# Pairing with exposed strands on a bacterial CN hydrolase domain

An exposed β-strand poses two chemical problems at once. Its backbone amides and carbonyls need hydrogen-bond partners in the right register, while the side chains beside them need a complementary surface. The site studied here, on a bacterial CN hydrolase domain-containing protein, offered such strands among largely nonpolar residues and bordering loops.

Target sequence: MAIALTYLESWDGAPRNTLSLIDRHGRLVLTYAKVHTCVFDLPETALTPGEGFEVCALDTAVGEVMTGAMICYDREFPESARALMLAGAEIVLTPNACELEINRLSQFRSRAGENMTGMAMANYAGPGWGHSVAHDGIAFAGGRSRDTLVVEAGEAAGVYPAVFDLEALRDYRRRETWGDAFRRPAAYRGLTGREVREPFVRLGPEGGPVPGRSLP

Starting sequence of the 63-residue minibinder: MTVQELARKQKRKVKDGVEKAREKLGPKLDDKKLRIYKVQNSPEDHQAILISSSKEEEENLED

Backbone model:
């Protein structure tokens, strides 16, 4: 059985918030460091951000599954799941540690649908937390709208299973028009811009502005 | 501790939870489909996401 785990990874200067995926053969096949660290808050302001979104070919009994990850605050940025989909991800694993309200929960539905990509999120248990969720990313079948939700946990501790049909996802990707096939990249110049425009402000962990207006 | 050692330790901790969760999928579990187990732990415990493609993988967790 493959397993994804998060941990504090030793790094030159300051540690990273890192996910490792170990395959069913005990091999380390994915190492992803959180790109969007919470620089406005301790302790994450002291972390070294990851430099990109990573995808691996995960060996399984049903063939290779293109698998990627994003971590918690990465969810807040549509660019995270989109970068993973463009790198080939069929499944995105999302360890999460926050209160989970209707807007944060809804992000996983959108990320799965717009990218035609499976999403699996694990949160911690407890009041206002929980709601570990999976979406399969297949929003239409037989010419009809379809709920992509596979499973949503309550607040209780436990193990919550989800089943993904990768052949159905690949067939869906071949015949429908979301995801990659009809993007217009020439129109997206602003997505790689580095200037923060008013009224947006980069704040540090003590509530003051972070020096500079250029994004990293 | 290596990440592989941490992975083995976590698999042992969740073995019974995975088996119970698998039972909820019922007797018609298709071994041709990918299964993902989201471990929703208490904050003092380690969380994990496990991926399986067969019943044998789920039964052969190290403990």
């Amino acid at each position: 059985m493959a397993i994804a785990l998060t941990y504090l990874e030793s790094w030159d200067g300051a540690p990273r918030n890192t996910l490792s995926l170990i395959d069913r053969h005990g091999r380390l096949v994915l190492t992803y460091a959180k790109v969007h660290t919470c620089v406005f808050d301790l302790p994450e302001t002291a972390l070294t951000p990851g430099e990109g979104f990573e995808v691996c070919a995960l060996d399984t009994a049903v063939g290779e599954v293109m698998t990627g990850a994003m971590i918690c605050y990465d969810r807040e940025f549509p660019e995270s799941a989109r970068a993973l989909m463009l790198a080939g991800a069929e499944i995105v694993l999302t360890p999460n540690a926050c209160e989970l309200e209707i807007n944060r929960l809804s992000q996983f539905r959108s990320r799965a649908g717009e990218n035609m990509t499976g999403m699996a999120m694990a949160n911690y248990a407890g009041p206002g937390w929980g709601h570990s969720v999976a979406h399969d990313g297949i929003a239409f079948a037989g010419g009809r709208s379809r709920d992509t939700l596979v499973v949503e946990a309550g607040e209780a501790a436990g193990v919550y299973p989800a089943v993904f049909d990768l052949e159905a996802l690949r067939d869906y990707r071949r015949r429908e028009t979301w995801g990659d096939a009809f993007r217009r990249p020439a129109a997206y110049r602003g997505l790689t811009g580095r200037e923060v425009r008013e009224p947006f402000v980069r704040l540090g962990p003590e509530g003051g502005p972070v020096p500079g207006r250029s994004l990293p | 501790m290596t990440v592989q050692e941490l992975a083995r330790k976590q698999k042992r901790k969740v073995k019974d939870g995975v088996e119970k969760a698998r039972e909820k999928l019922g007797p018609k579990l298709d071994d041709k489909k990918l299964r993902i187990y989201k471990v929703q732990n208490s904050p003092e415990d380690h969380q994990a996401i496990l991926i399986s493609s067969s019943k044998e993988e789920e039964e052969n967790l190290e403990d």

The starting binder paired its first strand with target residues G158 to F164 and its second with target A2 to A4, with helices on the flanks. Each mutant was made from the incumbent, the best design up to that point, and compared with it. All structures and outcomes here came from a structural model and remain unverified predictions.

## The binder's loops and second helix

The first replacement was N41P, in the loop after the binder's first strand, where asparagine made a backbone hydrogen bond with target A125. In terms of predicted binding, it was an improvement, and the mutant became the incumbent. Proline kept that bond and packed against target Y124, as did the neighbouring binder Q40. Its ring may have steadied the loop while offering the tyrosine a nonpolar surface.

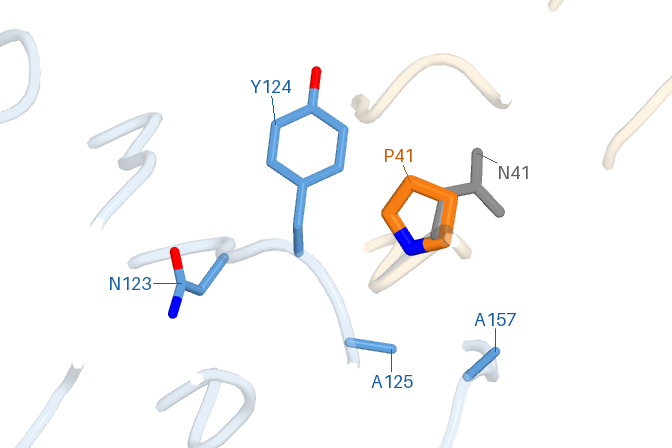
N41P near target N123, Y124, A125 and A157, with the old side chain in gray, the new one in orange and target residues in blue. Only one of the repeated predictions is pictured each time, with dashes for its possible hydrogen bonds; the text follows the consensus of the predictions, so the two can differ.

E58T altered a glutamate in the binder's second helix that rested on target M1. Computed affinity was maintained, and the incumbent stayed. Threonine found no lasting partner, and binder S53 lost its hydrogen bond to target A61, but binder K55 reached A61 and binder E56 bonded to the backbone of target M1. These exchanges may have cancelled out.

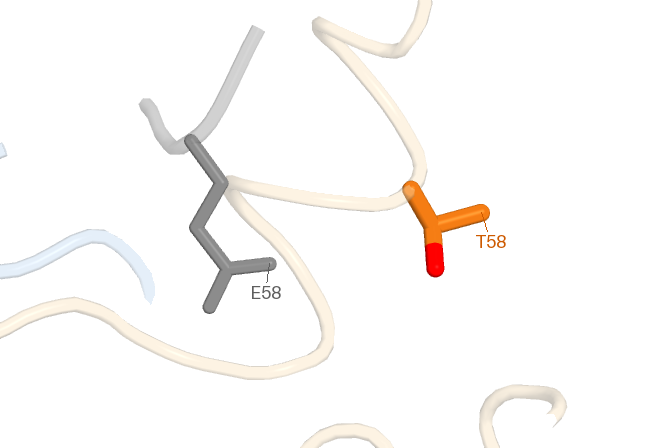
E58T, with the old binder laid onto the new pose and no target residue close enough to draw.

S42G removed a loop side chain that only grazed target Y124, A125 and A157. The mutant's modelled engagement remained steady, and it was not adopted. Glycine brushed the same residues, suggesting that the serine hydroxyl had contributed little.

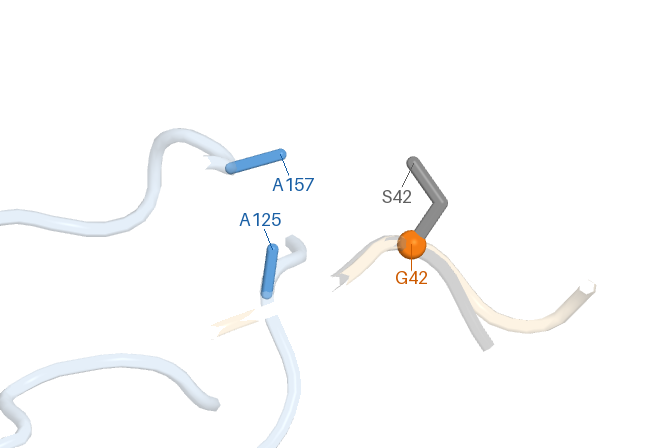
S42G beside target A125 and A157.

Next came D31E, at a loop aspartate in marginal contact with target V62. It did not change predicted binding and was set aside. The longer glutamate made no persistent contact, as might be expected of a charge left in solvent.

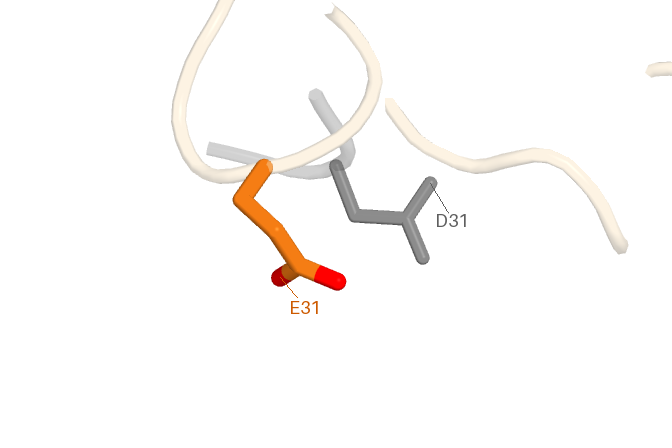
D31E, with no target residue near enough to be shown.

## The faces around target V159, L5 and M1

A21R and Y37N were introduced together. Alanine in the binder's first helix and tyrosine in its first strand had both packed on target V159 and P161. The mutant was expected to bind far less avidly than the incumbent and was discarded. Both new residues still touched V159, and arginine bonded to its backbone, but neither reached P161. Replacing a close nonpolar cover with polar groups was a plausible cause, although the two replacements could not be judged separately.

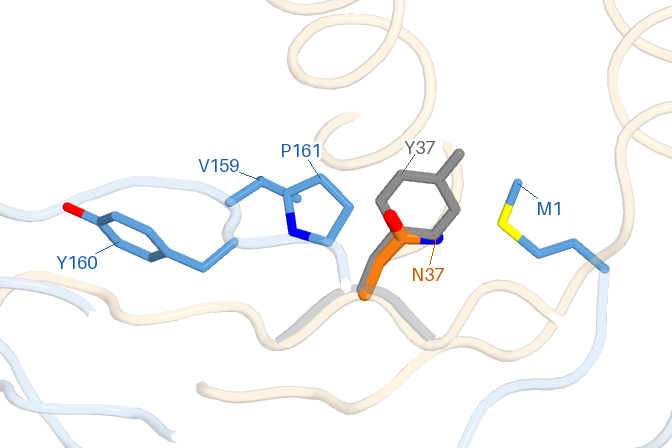
Y37N with target M1, V159, Y160 and P161.

L6Q changed a leucine in the binder's first helix that lay against target L5. The calculations indicated that it was neutral toward complex formation, so leucine stayed. Glutamine scarcely reached L5, which implied that this hydrophobic contact was dispensable.

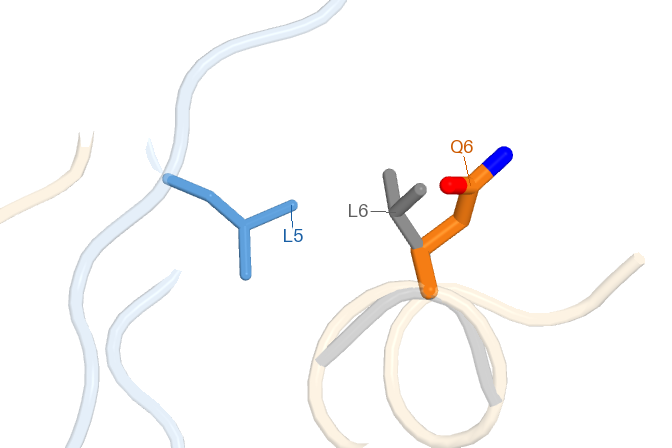
L6Q next to target L5.

Q47L lay just before the binder's second strand. In the incumbent, glutamine packed on target P95 and Y124 and hydrogen-bonded to the backbone of target N96 and A122. In predicted binding, the replacement was neither a gain nor a loss, and it was not kept. Leucine gave up the hydrogen bonds but packed on target P95, A122, N123 and Y124, so nonpolar contact apparently made up for polar contact.

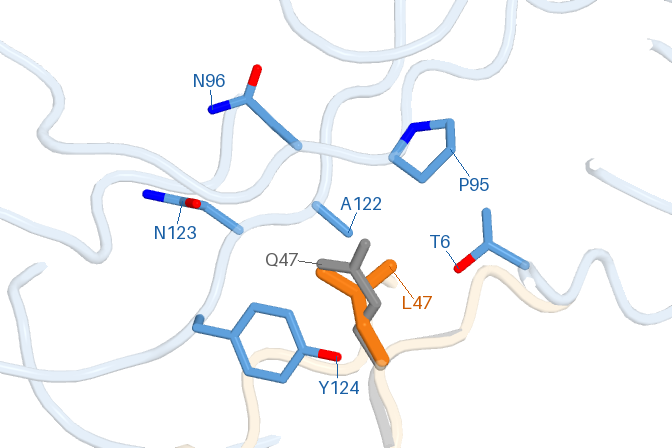
Q47L among target T6, P95, N96, A122, N123 and Y124.

Another mutant combined A21L, at the alanine facing target V159 and P161, with E58Q, at the glutamate on target M1. Computed affinity decreased sharply, and the incumbent stood. Leucine touched the same residues as alanine, while glutamine had no stable contact. Because E58T had lost the M1 contact harmlessly, suspicion fell on position 21. Both mutants with a larger residue there had fared badly, perhaps for lack of room between helix and target, though neither tested it alone.

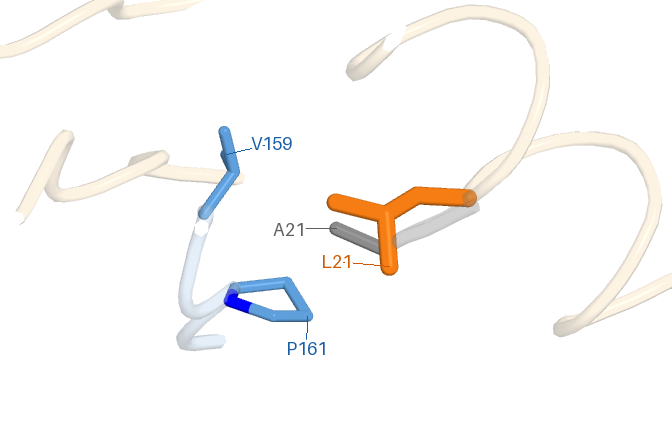
A21L against target V159 and P161.

L61W enlarged a leucine near the binder's C-terminus that packed on target M1. Modelled engagement held steady, and the replacement was dropped. Tryptophan also touched only M1, so its extra surface seemed to go unused.

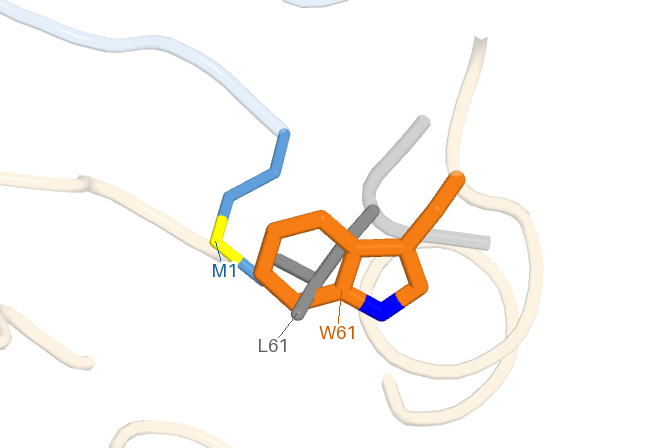
L61W alongside target M1.

Q47W returned to the glutamine that lay on target P95 and Y124 and bonded to target N96 and A122. It left predicted binding unchanged and was not carried forward. Tryptophan kept a hydrogen bond to the A122 backbone and spread onto target A4, L5, T6 and L19, while binder K38 and Q40 lost packing on target Y160 and Y124, respectively. The position evidently accepted varied side chains, but a broader footprint brought no net benefit.

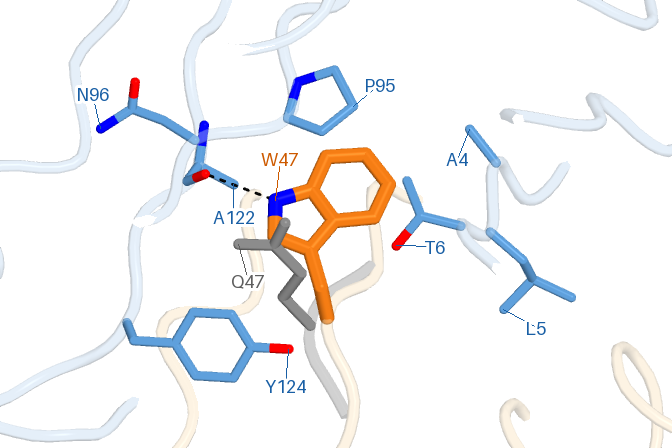
Q47W with target A4, L5, T6, P95, N96, A122 and Y124.

## The paired strands

L6M was combined with I49E. The leucine had touched target L5, while the isoleucine, in the binder's second strand, paired with the backbone of target A4 and packed on target L93 and A122. The mutant was expected to bind less avidly than the incumbent and was rejected. Methionine shifted to target Y7. Glutamate preserved the strand pairing and bonded to the backbone of target T94, but sat among nonpolar target L93, A120 and A122. Since position 6 had tolerated glutamine, the cost of stripping water from a carboxylate was the likelier explanation.

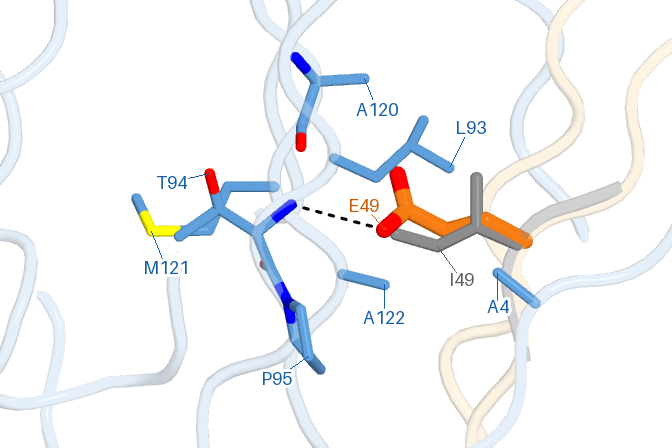
I49E amid target A4, L93, T94, P95, A120, M121 and A122.

K38L and S53A were tested as a pair. The lysine, in the binder's first strand, paired with target Y160 and stretched across target A120 to A122 and S132 to A134, with no salt bridge. The loop serine touched target T60 and A61 and bonded to the A61 backbone. The calculations indicated that the pair favored complex formation, and this mutant became the incumbent.

Leucine retained the backbone pairing and packed on target A120, M121, S132 and V133, while alanine lay on target A61 and V62. Binder E57 gained hydrogen bonds to the backbone of target M1 and A61. Removing an unpaired charge from a largely nonpolar pocket may have helped, but neither replacement could be credited alone.

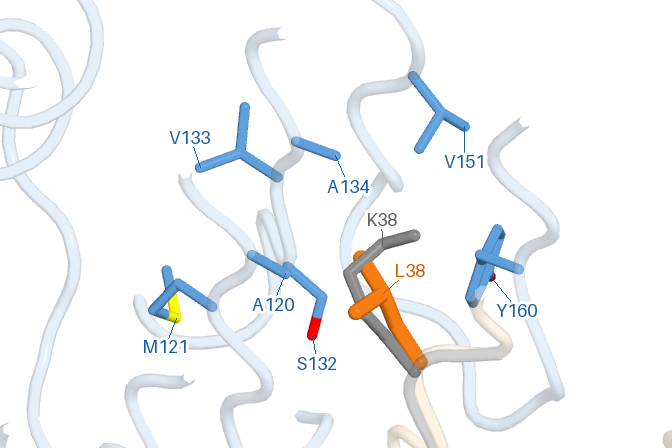
K38L among target A120, M121, S132, V133, A134, V151 and Y160.

I36N changed a first-strand isoleucine that packed on target I91, A120 and F164 and paired with the backbone of target A162. In terms of predicted binding, it was a large step backward, and isoleucine was retained. The model could not place the mutant reliably, so no new contacts could be assigned. A small polar amide probably could not substitute for a branched hydrocarbon that both filled this hydrophobic patch and favored strand geometry.

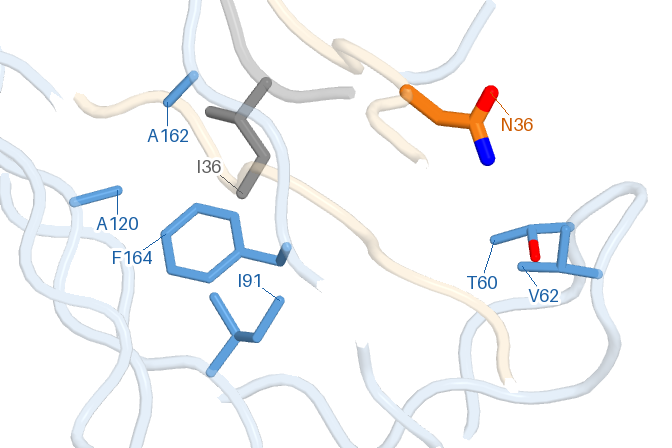
I36N laid onto the earlier design's pose, with target T60, V62, I91, A120, A162 and F164.

## The strands and their flanking contacts

P41N restored asparagine where proline touched target Y124 and bonded to target A125. It came with E57D, which shortened a second-helix glutamate that formed a salt bridge with target R24 and hydrogen bonds with target M1 and A61. Computed affinity was maintained, and the incumbent remained. Aspartate kept the salt bridge and the M1 backbone bond, but not the bond to A61. Asparagine now packed on Y124 too, and binder P43 and D45 also reached that tyrosine. Proline's earlier advantage may therefore have depended on its context.

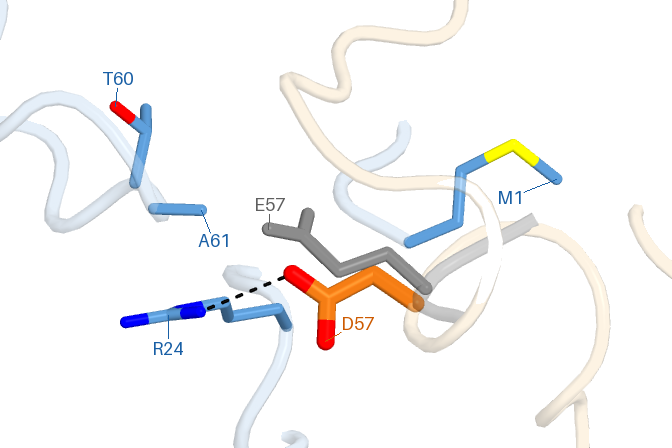
E57D near target M1, R24, T60 and A61.

L38S and P41I replaced the leucine on target A120, M121, S132 and V133 and the proline beside target Y124 and A125. Modelled engagement faded, and the pair was rejected. Isoleucine reproduced the proline's contacts, whereas serine kept its backbone pairing but packed only on target A122. An underfilled pocket at position 38 was the most evident cause, although a change in the loop could have contributed.

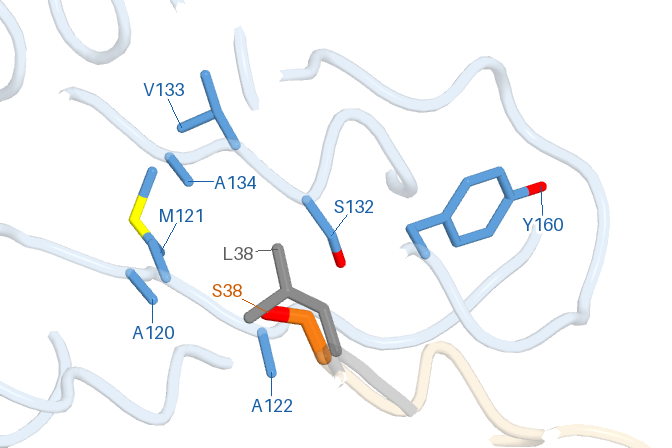
L38S with target A120, M121, A122, S132, V133, A134 and Y160.

A7F and E57I changed a first-helix alanine on target I22 and the glutamate that engaged target M1, R24 and A61. Together they hurt predicted binding and were not kept. Phenylalanine spread across target I3, L5, S20 and I22, but binder V3 and Q10 lost their contacts with target I22 and I3. Isoleucine merely packed on M1, forfeiting the salt bridge and hydrogen bonds. Lost polar contacts, crowding at the helix, or both could have been responsible.

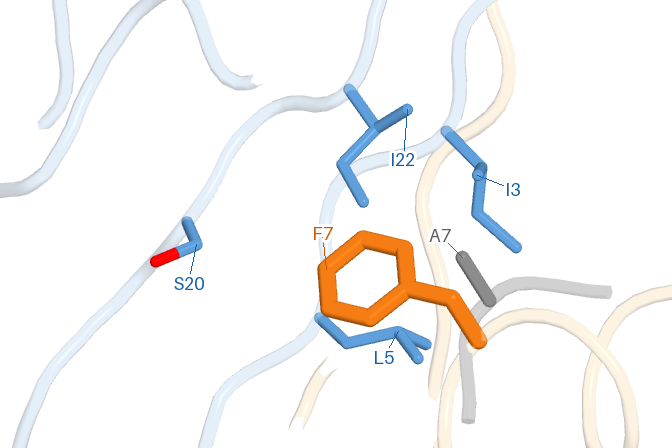
A7F against target I3, L5, S20 and I22.

## What the site asked of a binder

The best design carried K38L, N41P and S53A. Its interface was modelled with confidence, and it was predicted to bind better than the starting design.

Final sequence: MTVQELARKQKRKVKDGVEKAREKLGPKLDDKKLRIYLVQPSPEDHQAILISASKEEEENLED

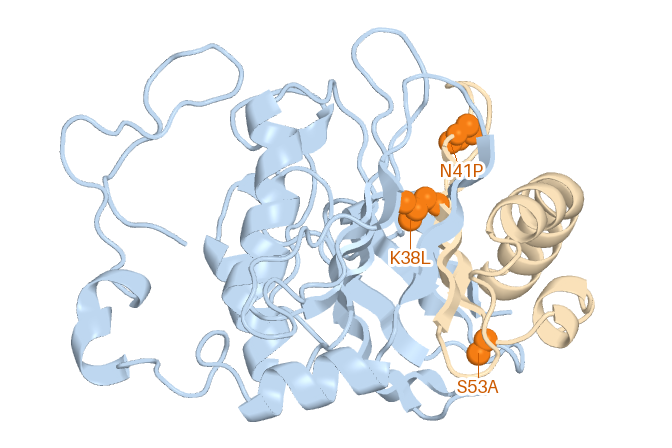
The whole final complex, with the target in pale blue, the binder in pale orange and side chains that differ from the start as orange spheres.

The predictions favored two paired strands with well-fitted nonpolar side chains. Binder L34, I36, L38 and Q40 paired with target F164, A162, Y160 and G158, while binder I49 and I51 paired with target A4 and A2. The clearest need was for a hydrophobic residue at binder position 36. Evidence from paired replacements also supported leucine at 38, isoleucine at 49, a small residue at 21 and an acid at 57 facing target R24. Proline at 41 was favored but not indispensable, and alanine at 53 and the aromatic Y37 were worth retaining, though never tested alone. Binder Q40 hydrogen-bonded extensively to the target but was never varied.

Binder positions 6, 31, 42, 47, 58 and 61 tolerated change without predicted gain, even when the new side chain covered more of the target. The predictions argued chiefly against small polar or charged side chains on the buried face of the strands, bulk opposite target V159 and P161, and giving up the salt bridge to target R24.